# Mutations at the interface between a nanobody and YhbY

Target, the bacterial ribosome assembly RNA-binding protein YhbY: MSELTGKQKRFLRGLGNAIKATISVGKSGITDNTYLSVNNGFNTKELIKVKVQDGCDLDKKEVAEMISEGTQSQIVQIIGNNILLYKCHHEKPIITLPD

Starting nanobody (VHH): EVQLVESGGGLVQPGGSLRLSCAASGRTFSLHAMAWFRQAPGQEREFVAGIYLLFGIKLYADSVRGRFTNSRDNSKNTLYLQMNSLRAEDTAVYYCAAKESDIYYYRSLESEFDYWGQGTLVTVSS

Modelled complex:
């Protein structure tokens, strides 16, 4: 998977502003269910927001890196407790990235 | 019950390579992660490399990143550690470990591992 350019990340961040986090990482940390939930979300979407809940002591950058690697997605943005992830649907793309 | 048996240790010159193997047997379907730890004389056991089995997430200690590669052969329930560019400070007894907990840590903790092998000695000296 090609790395996103700065222009592409800015575009995706703009789209991400309206997206609510539908997956969370809580006190139990990252588990198999975390990866299954993110992968399940990517079945119908290319852009997903994950929230690191109160009570989770994990570093947000480390959480983002673990989830990105385990789901083969790319980190678009980390702001506060939210992580925005992108994964392209090669067969039926939904989002057209700028050049 | 899970049993882990390491092999492949030996004497090697600095800059050389070795491949360690860890054969797992028993109730291996319950495992979520396998890892290599090492212990030099007079030191505490330290994490070297690990793999979370379901999603193939690999972790490496900073001291070995870029030189060591772990991999797994599911058909043989075997974890491998390819060690390249070996240095004198890599001399240690290397242990295979496995755990059933599905909690993912960015930095693996020795205390999270349920099963341990007997160890295999790696000596790096001229």
């Amino acid at each position: 998977m090609s790395e996103l350019t700065g222009k592409q990340k800015r575009f995706l961040r703009g789209l991400g502003n309206a997206i609510k986090a539908t997956i969370s990482v809580g006190k139990s940390g990252i588990t198999d269910n975390t990866y299954l939930s993110v992968n399940n979300g990517f079945n119908t979407k290319e852009l997903i927001k994950v929230k690191v809940q109160d009570g989770c002591d994990l570093d947000k950058k480390e959480v983002a890196e673990m989830i990105s690697e385990g789901t083969q997605s790319q980190i678009v943005q980390i702001i506060g407790n939210n992580i925005l992830l992108y994964k392209c649907h090669h067969e039926k793309p939904i989002i057209t990235l700028p050049d | 019950e899970v049993q882990l048996v390491e092999s492949g240790g030996g004497l090697v010159q600095p800059g050389g390579s070795l491949r360690l193997s860890c054969a797992a047997s028993g109730r291996t379907f319950s495992l979520h992660a396998m890892a290599w730890f090492r212990q030099a004389p007079g030191q505490e056991r330290e994490f070297v490399a690990g793999i979370y089995l379901l999603f193939g997430i690999k972790l490496y200690a900073d001291s070995v990143r870029g030189r060591f590669t772990n991999s797994r052969d599911n058909s043989k329930n075997t974890l491998y550690l390819q060690m390249n560019s070996l240095r004198a400070e890599d001399t240690a007894v290397y242990y295979c470990a496995a755990k059933e907990s599905d909690i993912y840590y960015y930095r693996s903790l020795e205390s999270e591992f349920d099963y341990w092998g007997q160890g295999t000695l790696v000596t790096v000296s001229s």

The site is mostly helical, with a hydrophobic patch formed by target I30, Y35, L36 and M66 alongside the acidic D32, E62, E65 and E69. The starting nanobody meets it mainly through its CDR2 and CDR3 loops. Residues are numbered sequentially along each chain, not by an antibody scheme.

However plausible, all structures and binding effects here are computed, not measured. Each trial builds on the best design so far and is compared with it, and mutations are carried forward only where stated.

## Trial 1: F55H/Y104L

F55H/Y104L is predicted to destabilize the complex. In the starting design, binder F55 in CDR2 rests against target Y35 and L36. Binder Y104 in CDR3 lies against target I30, T31, D32, Y35 and M66, with a hydrogen bond to D32 and a backbone-to-backbone bond to I30. The variant has no reliable pose, plausibly because histidine is more polar than phenylalanine and leucine lacks tyrosine's ring and hydroxyl.

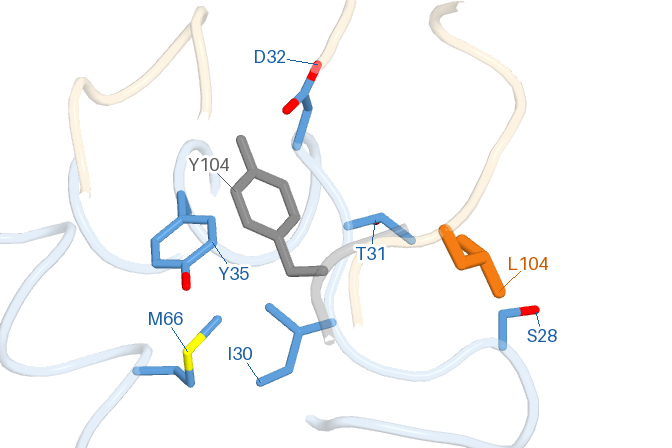
Y104L overlaid on the earlier pose near target I30, D32 and Y35, with the old side chain gray, the new one orange and target residues blue. These views use one predicted model apiece and draw its polar contacts as dashes; the discussion ignores those that don't recur across predictions.

## Trial 2: I57L

I57L is computed to be unfavorable. Binder I57 in CDR2 sits against target Y35 and G70, whereas the leucine variant cannot be placed with confidence. The two side chains match in size and are similarly hydrophobic, which suggests that shape matters here, perhaps the branch at isoleucine's β-carbon.

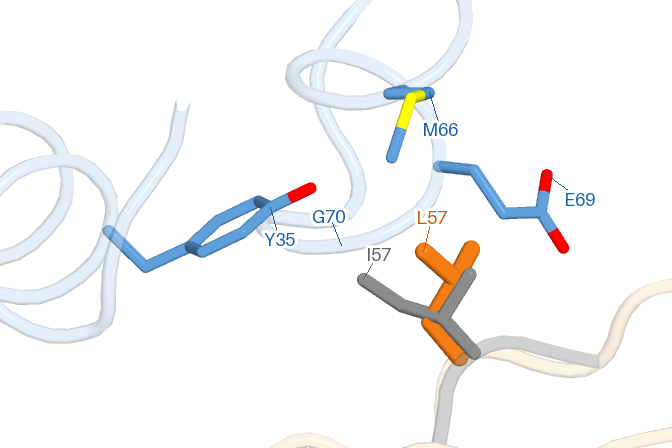
I57L beside target Y35, M66, E69 and G70.

## Trial 3: F55W/I57G

F55W/I57G is expected to hurt. Both original binder residues touch target Y35, with F55 also reaching target L36 and I57 reaching target G70. No dependable arrangement emerges for the variant. Tryptophan may crowd the patch, while glycine removes a hydrophobic side chain and may loosen CDR2.

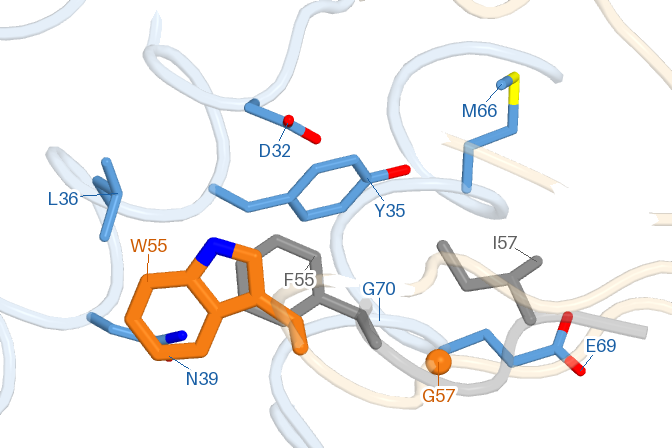
F55W/I57G near target Y35, L36, M66 and G70.

## Trial 4: H32S/Y106L

H32S/Y106L is predicted to be harmful. Binder H32 in CDR1 hydrogen-bonds to target D32, and binder Y106 in CDR3 covers target E62 and M66 while hydrogen-bonding to E65. The variant's contacts are uncertain, but serine may be too short to replace the first bond, and leucine's side chain cannot form the second.

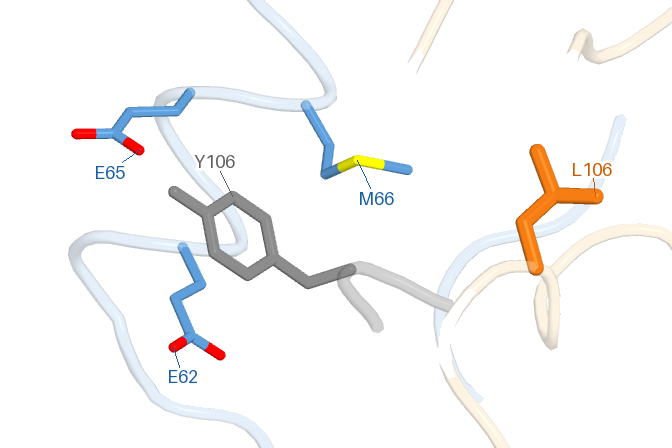
Y106L overlaid on the earlier pose beside target E62, E65 and M66.

## Trial 5: Y104T

On its own, Y104T is predicted to destabilize the complex. The binder's tyrosine spans target I30, T31, D32, Y35 and M66, and with threonine the nanobody has no well-defined position. Threonine keeps a hydroxyl but probably lacks the reach and surface to bridge these residues.

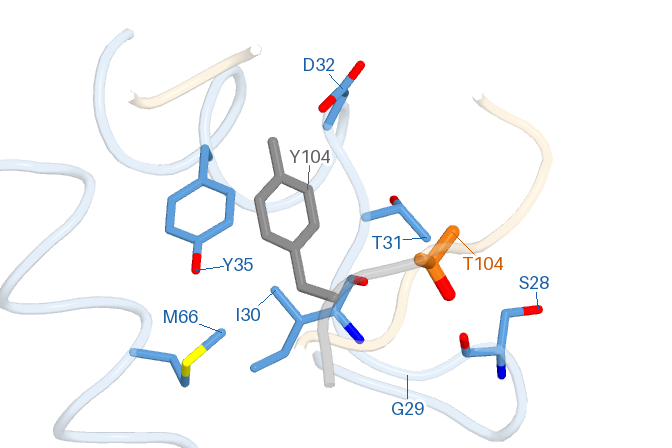
Y104T overlaid on the earlier pose near target I30, T31, D32, Y35 and M66.

## Trial 6: D102Y/I103N

The CDR3 pair D102Y/I103N is computed to be unfavorable. Binder D102 lies near the similarly charged target D32, and binder I103 only grazes target S28 and I30. Removing a repulsive charge might seem useful, yet the variant yields no trustworthy pose. The contacts do not explain this result.

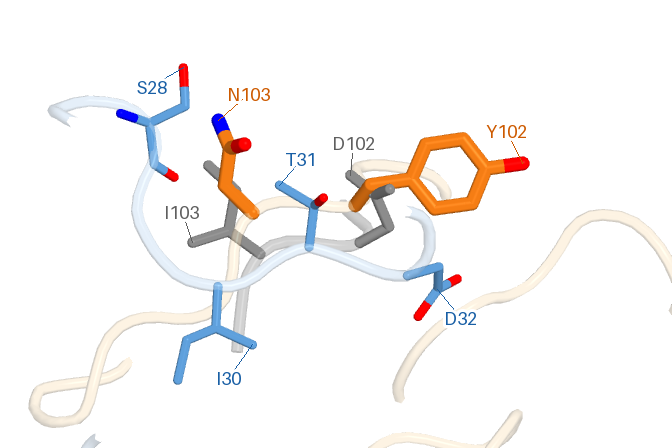
D102Y/I103N near target S28, I30, T31 and D32.

## Trial 7: K58H

K58H is predicted to be harmless, but offers no clear gain and is not kept. Binder K58 in CDR2 makes only glancing contact with target E69, while H58 forms a backbone hydrogen bond to it. Such a bond needs no particular side chain, and the lysine's charge appears to contribute little.

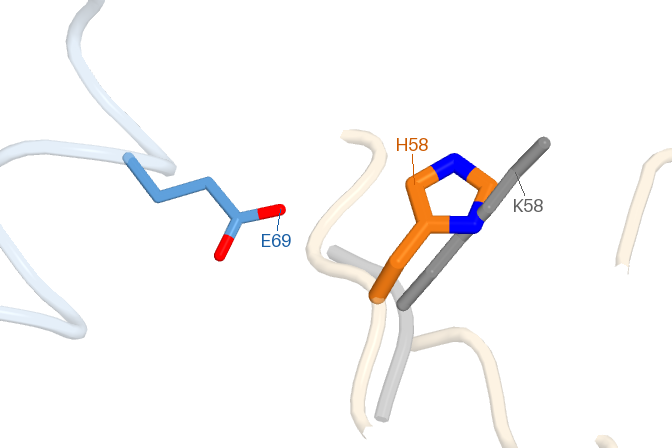
K58H beside target E69.

## Trial 8: Y104F/Y106F

Y104F/Y106F is expected to hurt. The binder's tyrosines hydrogen-bond to target D32 and E65, respectively. Phenylalanine preserves both rings and removes only the hydroxyls, yet the variant's placement becomes uncertain. At least one hydroxyl therefore seems important, probably as a donor to a target carboxylate.

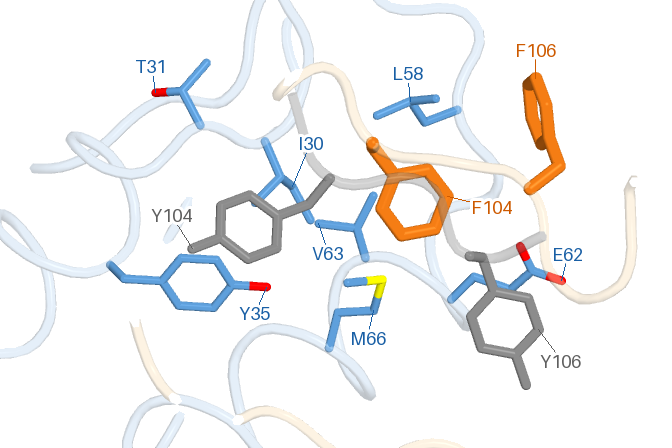
Y104F/Y106F near target I30, Y35, E62 and M66.

## Trial 9: Y104W/R107K

Y104W/R107K is predicted to be harmful. Binder R107 in CDR3 forms a salt bridge with target E62, and binder Y104 occupies the patch around target I30 and Y35. No reliable contacts can be assigned afterward. Tryptophan may fit poorly, or the shorter lysine may pair less well with the glutamate.

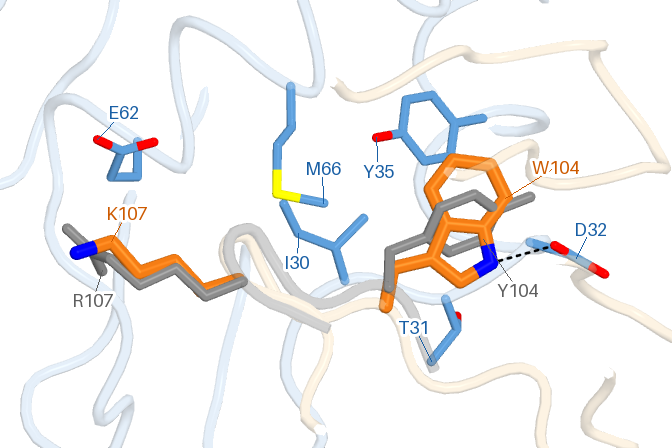
Y104W/R107K near target I30, D32, Y35 and E62.

## Trial 10: D102E

D102E is computed to be unfavorable. Binder D102 already sits close to target D32, and glutamate keeps the negative charge on a longer arm. That could increase the repulsion, although the variant's pose is too uncertain to confirm it.

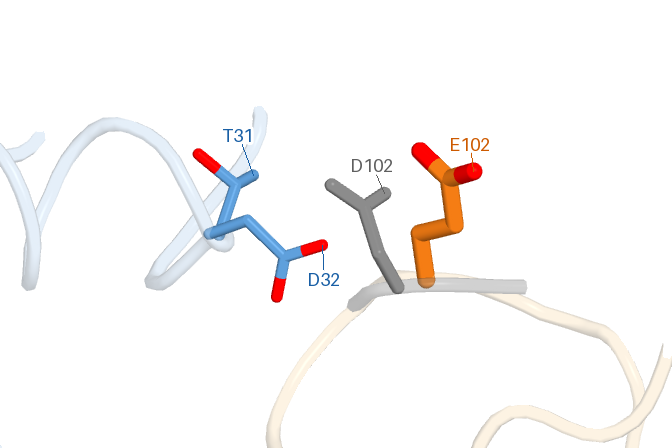
D102E beside target T31 and D32.

## Trial 11: D102Y

D102Y, now without I103N, is predicted to destabilize the complex. It removes the binder's negative charge next to target D32 but leaves no convincing pose. Neutralizing this position with tyrosine is evidently not enough, perhaps because the ring is hard to accommodate.

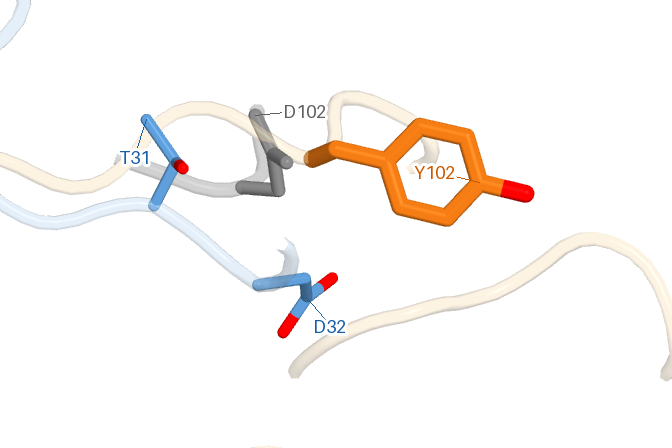
D102Y beside target T31 and D32.

## Trial 12: L59F

L59F is expected to hurt. Binder L59 in CDR2 has no consistent contact with the target, and the phenylalanine variant cannot be positioned reliably. The contacts offer no explanation.

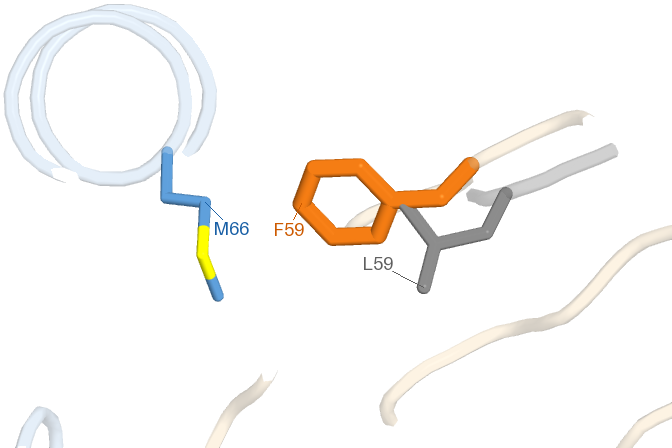
L59F near target M66.

## Trial 13: I57V

I57V is predicted to stabilize the complex greatly, and the variant becomes the best design so far. Where binder I57 touches target Y35 and G70, V57 touches Y35 and E69. Nearby, binder F55 gains contact with target D32 and G70, and binder L59 reaches target M66 as binder Y104 loses it.

Valine is one carbon smaller than isoleucine but keeps the β-branch that leucine and glycine lack. The trim may let CDR2 settle closer to the target while preserving its hold on target Y35.

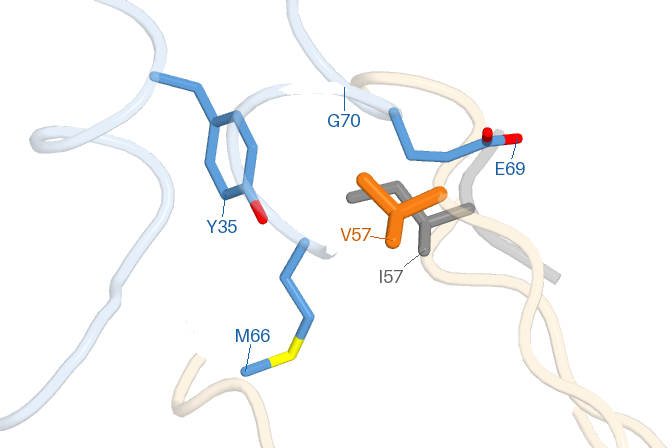
I57V beside target Y35, M66, E69 and G70.

## Trial 14: F55L/D102Q

Added to the I57V design, F55L/D102Q is predicted to be very harmful. Before the change, binder F55 covers target D32, Y35, L36 and G70. Binder D102, despite its charge, leans on target D32 and hydrogen-bonds to its backbone. The variant has no dependable pose. Leucine may cover the patch less well than a flat ring, and glutamine may disturb that hydrogen bond.

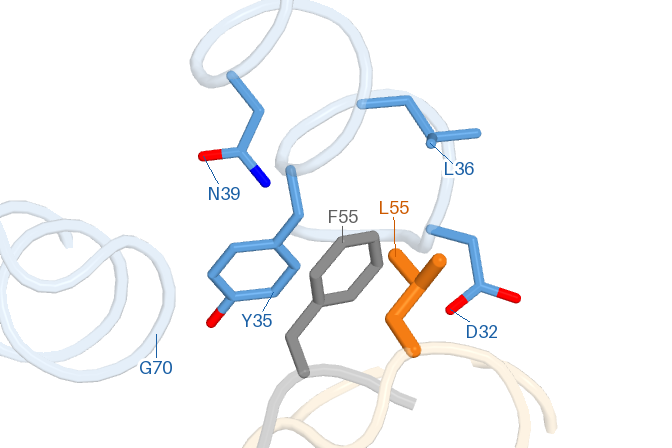
F55L near target D32, Y35, L36 and G70.

## Trial 15: L54N/K58D

The CDR2 pair L54N/K58D is computed to be strongly unfavorable. Binder N54 keeps leucine's contact with target D32 and adds a hydrogen bond, but binder D58 brings a negative charge close to target E69. Binder L59 also leaves target M66, and binder D102 loses its packing and hydrogen bond with target D32. Repulsion and lost contacts plausibly outweigh the new bond, though neither mutation is tested alone.

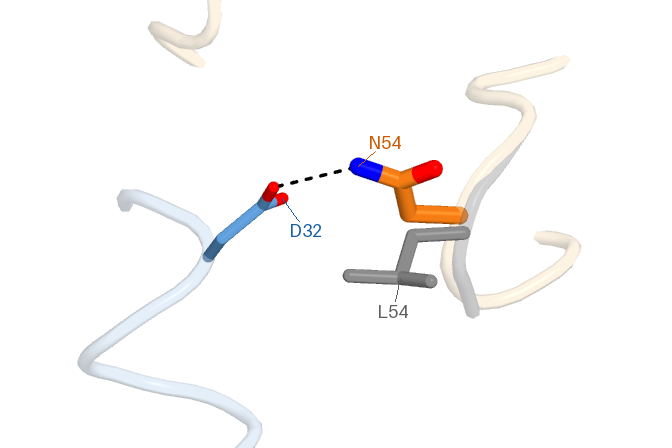
L54N beside target D32.

## Trial 16: Y104T

In the I57V design, Y104T is predicted to destabilize the complex severely. Here binder Y104 no longer covers target M66, but it still lies along target I30, T31, D32 and Y35, hydrogen-bonding to I30 and D32. Threonine again leaves the pose unresolved, suggesting that the tyrosine matters even without the methionine contact.

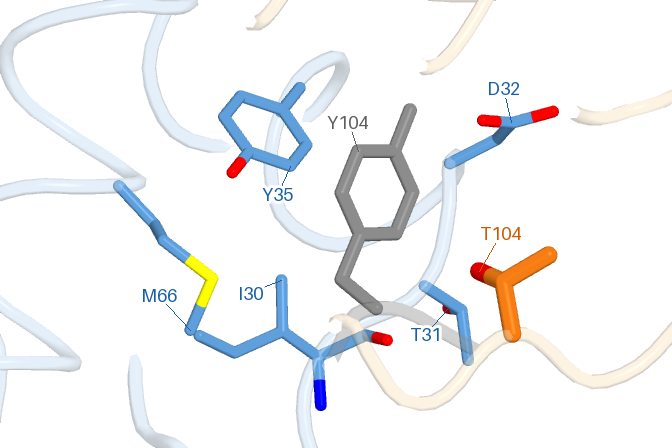
Y104T overlaid on the earlier pose near target I30, T31, D32 and Y35.

## Trial 17: L59F

L59F, this time alongside V57, is expected to hurt a great deal. Both leucine and phenylalanine touch target M66, but in the variant binder F55 loses contact with target G70. The larger ring may shift CDR2 out of its preferred seating, which would also fit trial 12.

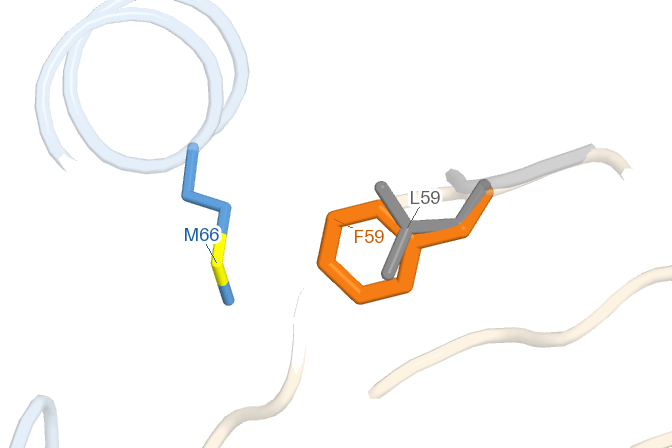
L59F beside target M66.

## Trial 18: D102R/I103T

D102R/I103T is predicted to be helpful, and both mutations join I57V in the best design so far. Binder R102 forms a salt bridge with target D32, replacing aspartate's like-charge contact and its bond to the target backbone. Binder T103 has no persistent contact, where isoleucine brushed target S28 and I30.

Elsewhere, binder L59 gains contact with target E65, the binder's framework residue R65 forms a salt bridge with that same glutamate, and binder Y104 regains target M66. In exchange, binder H32 loses its hydrogen bond to target D32, binder L54 loses its packing there, and Y104 gives up its backbone bond to target I30. Turning repulsion into attraction is a likely source of the gain, but R102 is never tested without T103.

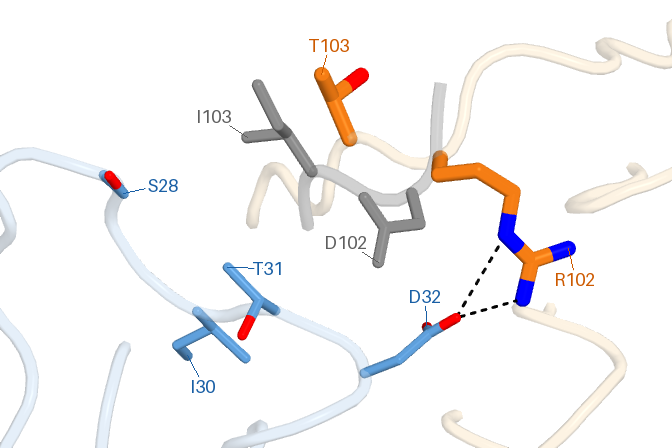
D102R/I103T near target S28, I30, T31 and D32.

## Trial 19: L54R/F55W

L54R/F55W is computed to be highly unfavorable. Binder L54 now only skims target D32, while binder F55 fits against target D32, Y35, L36 and G70. Arginine could in principle pair with the aspartate, but the variant has no credible pose. Tryptophan may be too bulky, as suspected in trial 3, or a second arginine may compete with binder R102.

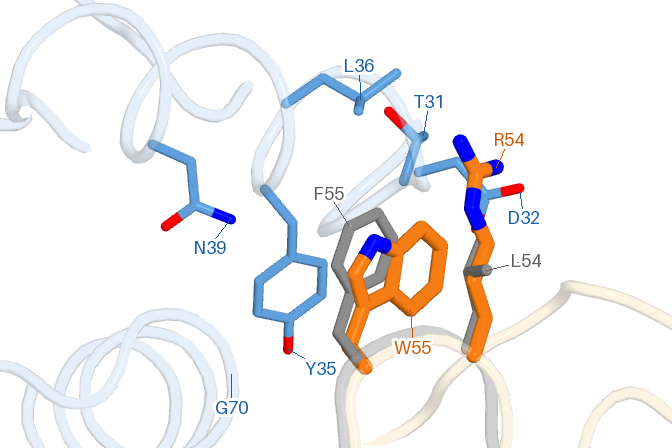
L54R/F55W overlaid on the earlier pose near target D32, Y35, L36 and G70.

## The resulting design

The best design overall carries I57V/D102R/I103T. It is predicted to form a far more favorable complex than the starting nanobody, with a confidently modelled interface.

Final sequence: EVQLVESGGGLVQPGGSLRLSCAASGRTFSLHAMAWFRQAPGQEREFVAGIYLLFGVKLYADSVRGRFTNSRDNSKNTLYLQMNSLRAEDTAVYYCAAKESRTYYYRSLESEFDYWGQGTLVTVSS

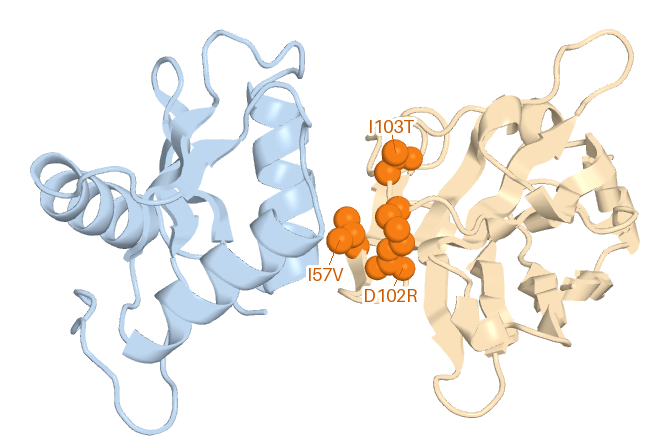
The final complex, with the target pale blue, the binder pale orange and the side chains changed by I57V/D102R/I103T as orange spheres.

## What YhbY wants from a binder

The predictions favor closely fitted hydrophobic side chains in CDR2. Binder F55 supplies a single aromatic ring over target Y35 and L36, the small, β-branched V57 meets target Y35, M66 and E69, and binder L59 rests on target E65 and M66. Valine at position 57 is the only gain traced to a single mutation.

In CDR3, they favor tyrosines at 104 and 106, whose rings cover the surface around target M66 and whose hydroxyls can bond to target D32 and E65. Positive charge complements these contacts: binder R102, R107 and R65 pair with target D32, E62 and E65, respectively.

The predictions argue against leucine at binder position 57, phenylalanine at 59, glutamate or tyrosine at 102, threonine at 104, and removing the hydroxyls of Y104 and Y106 together. With less certainty, because the evidence comes from paired mutations, they also discourage replacing binder F55 or placing an acid at 58, beside target E69.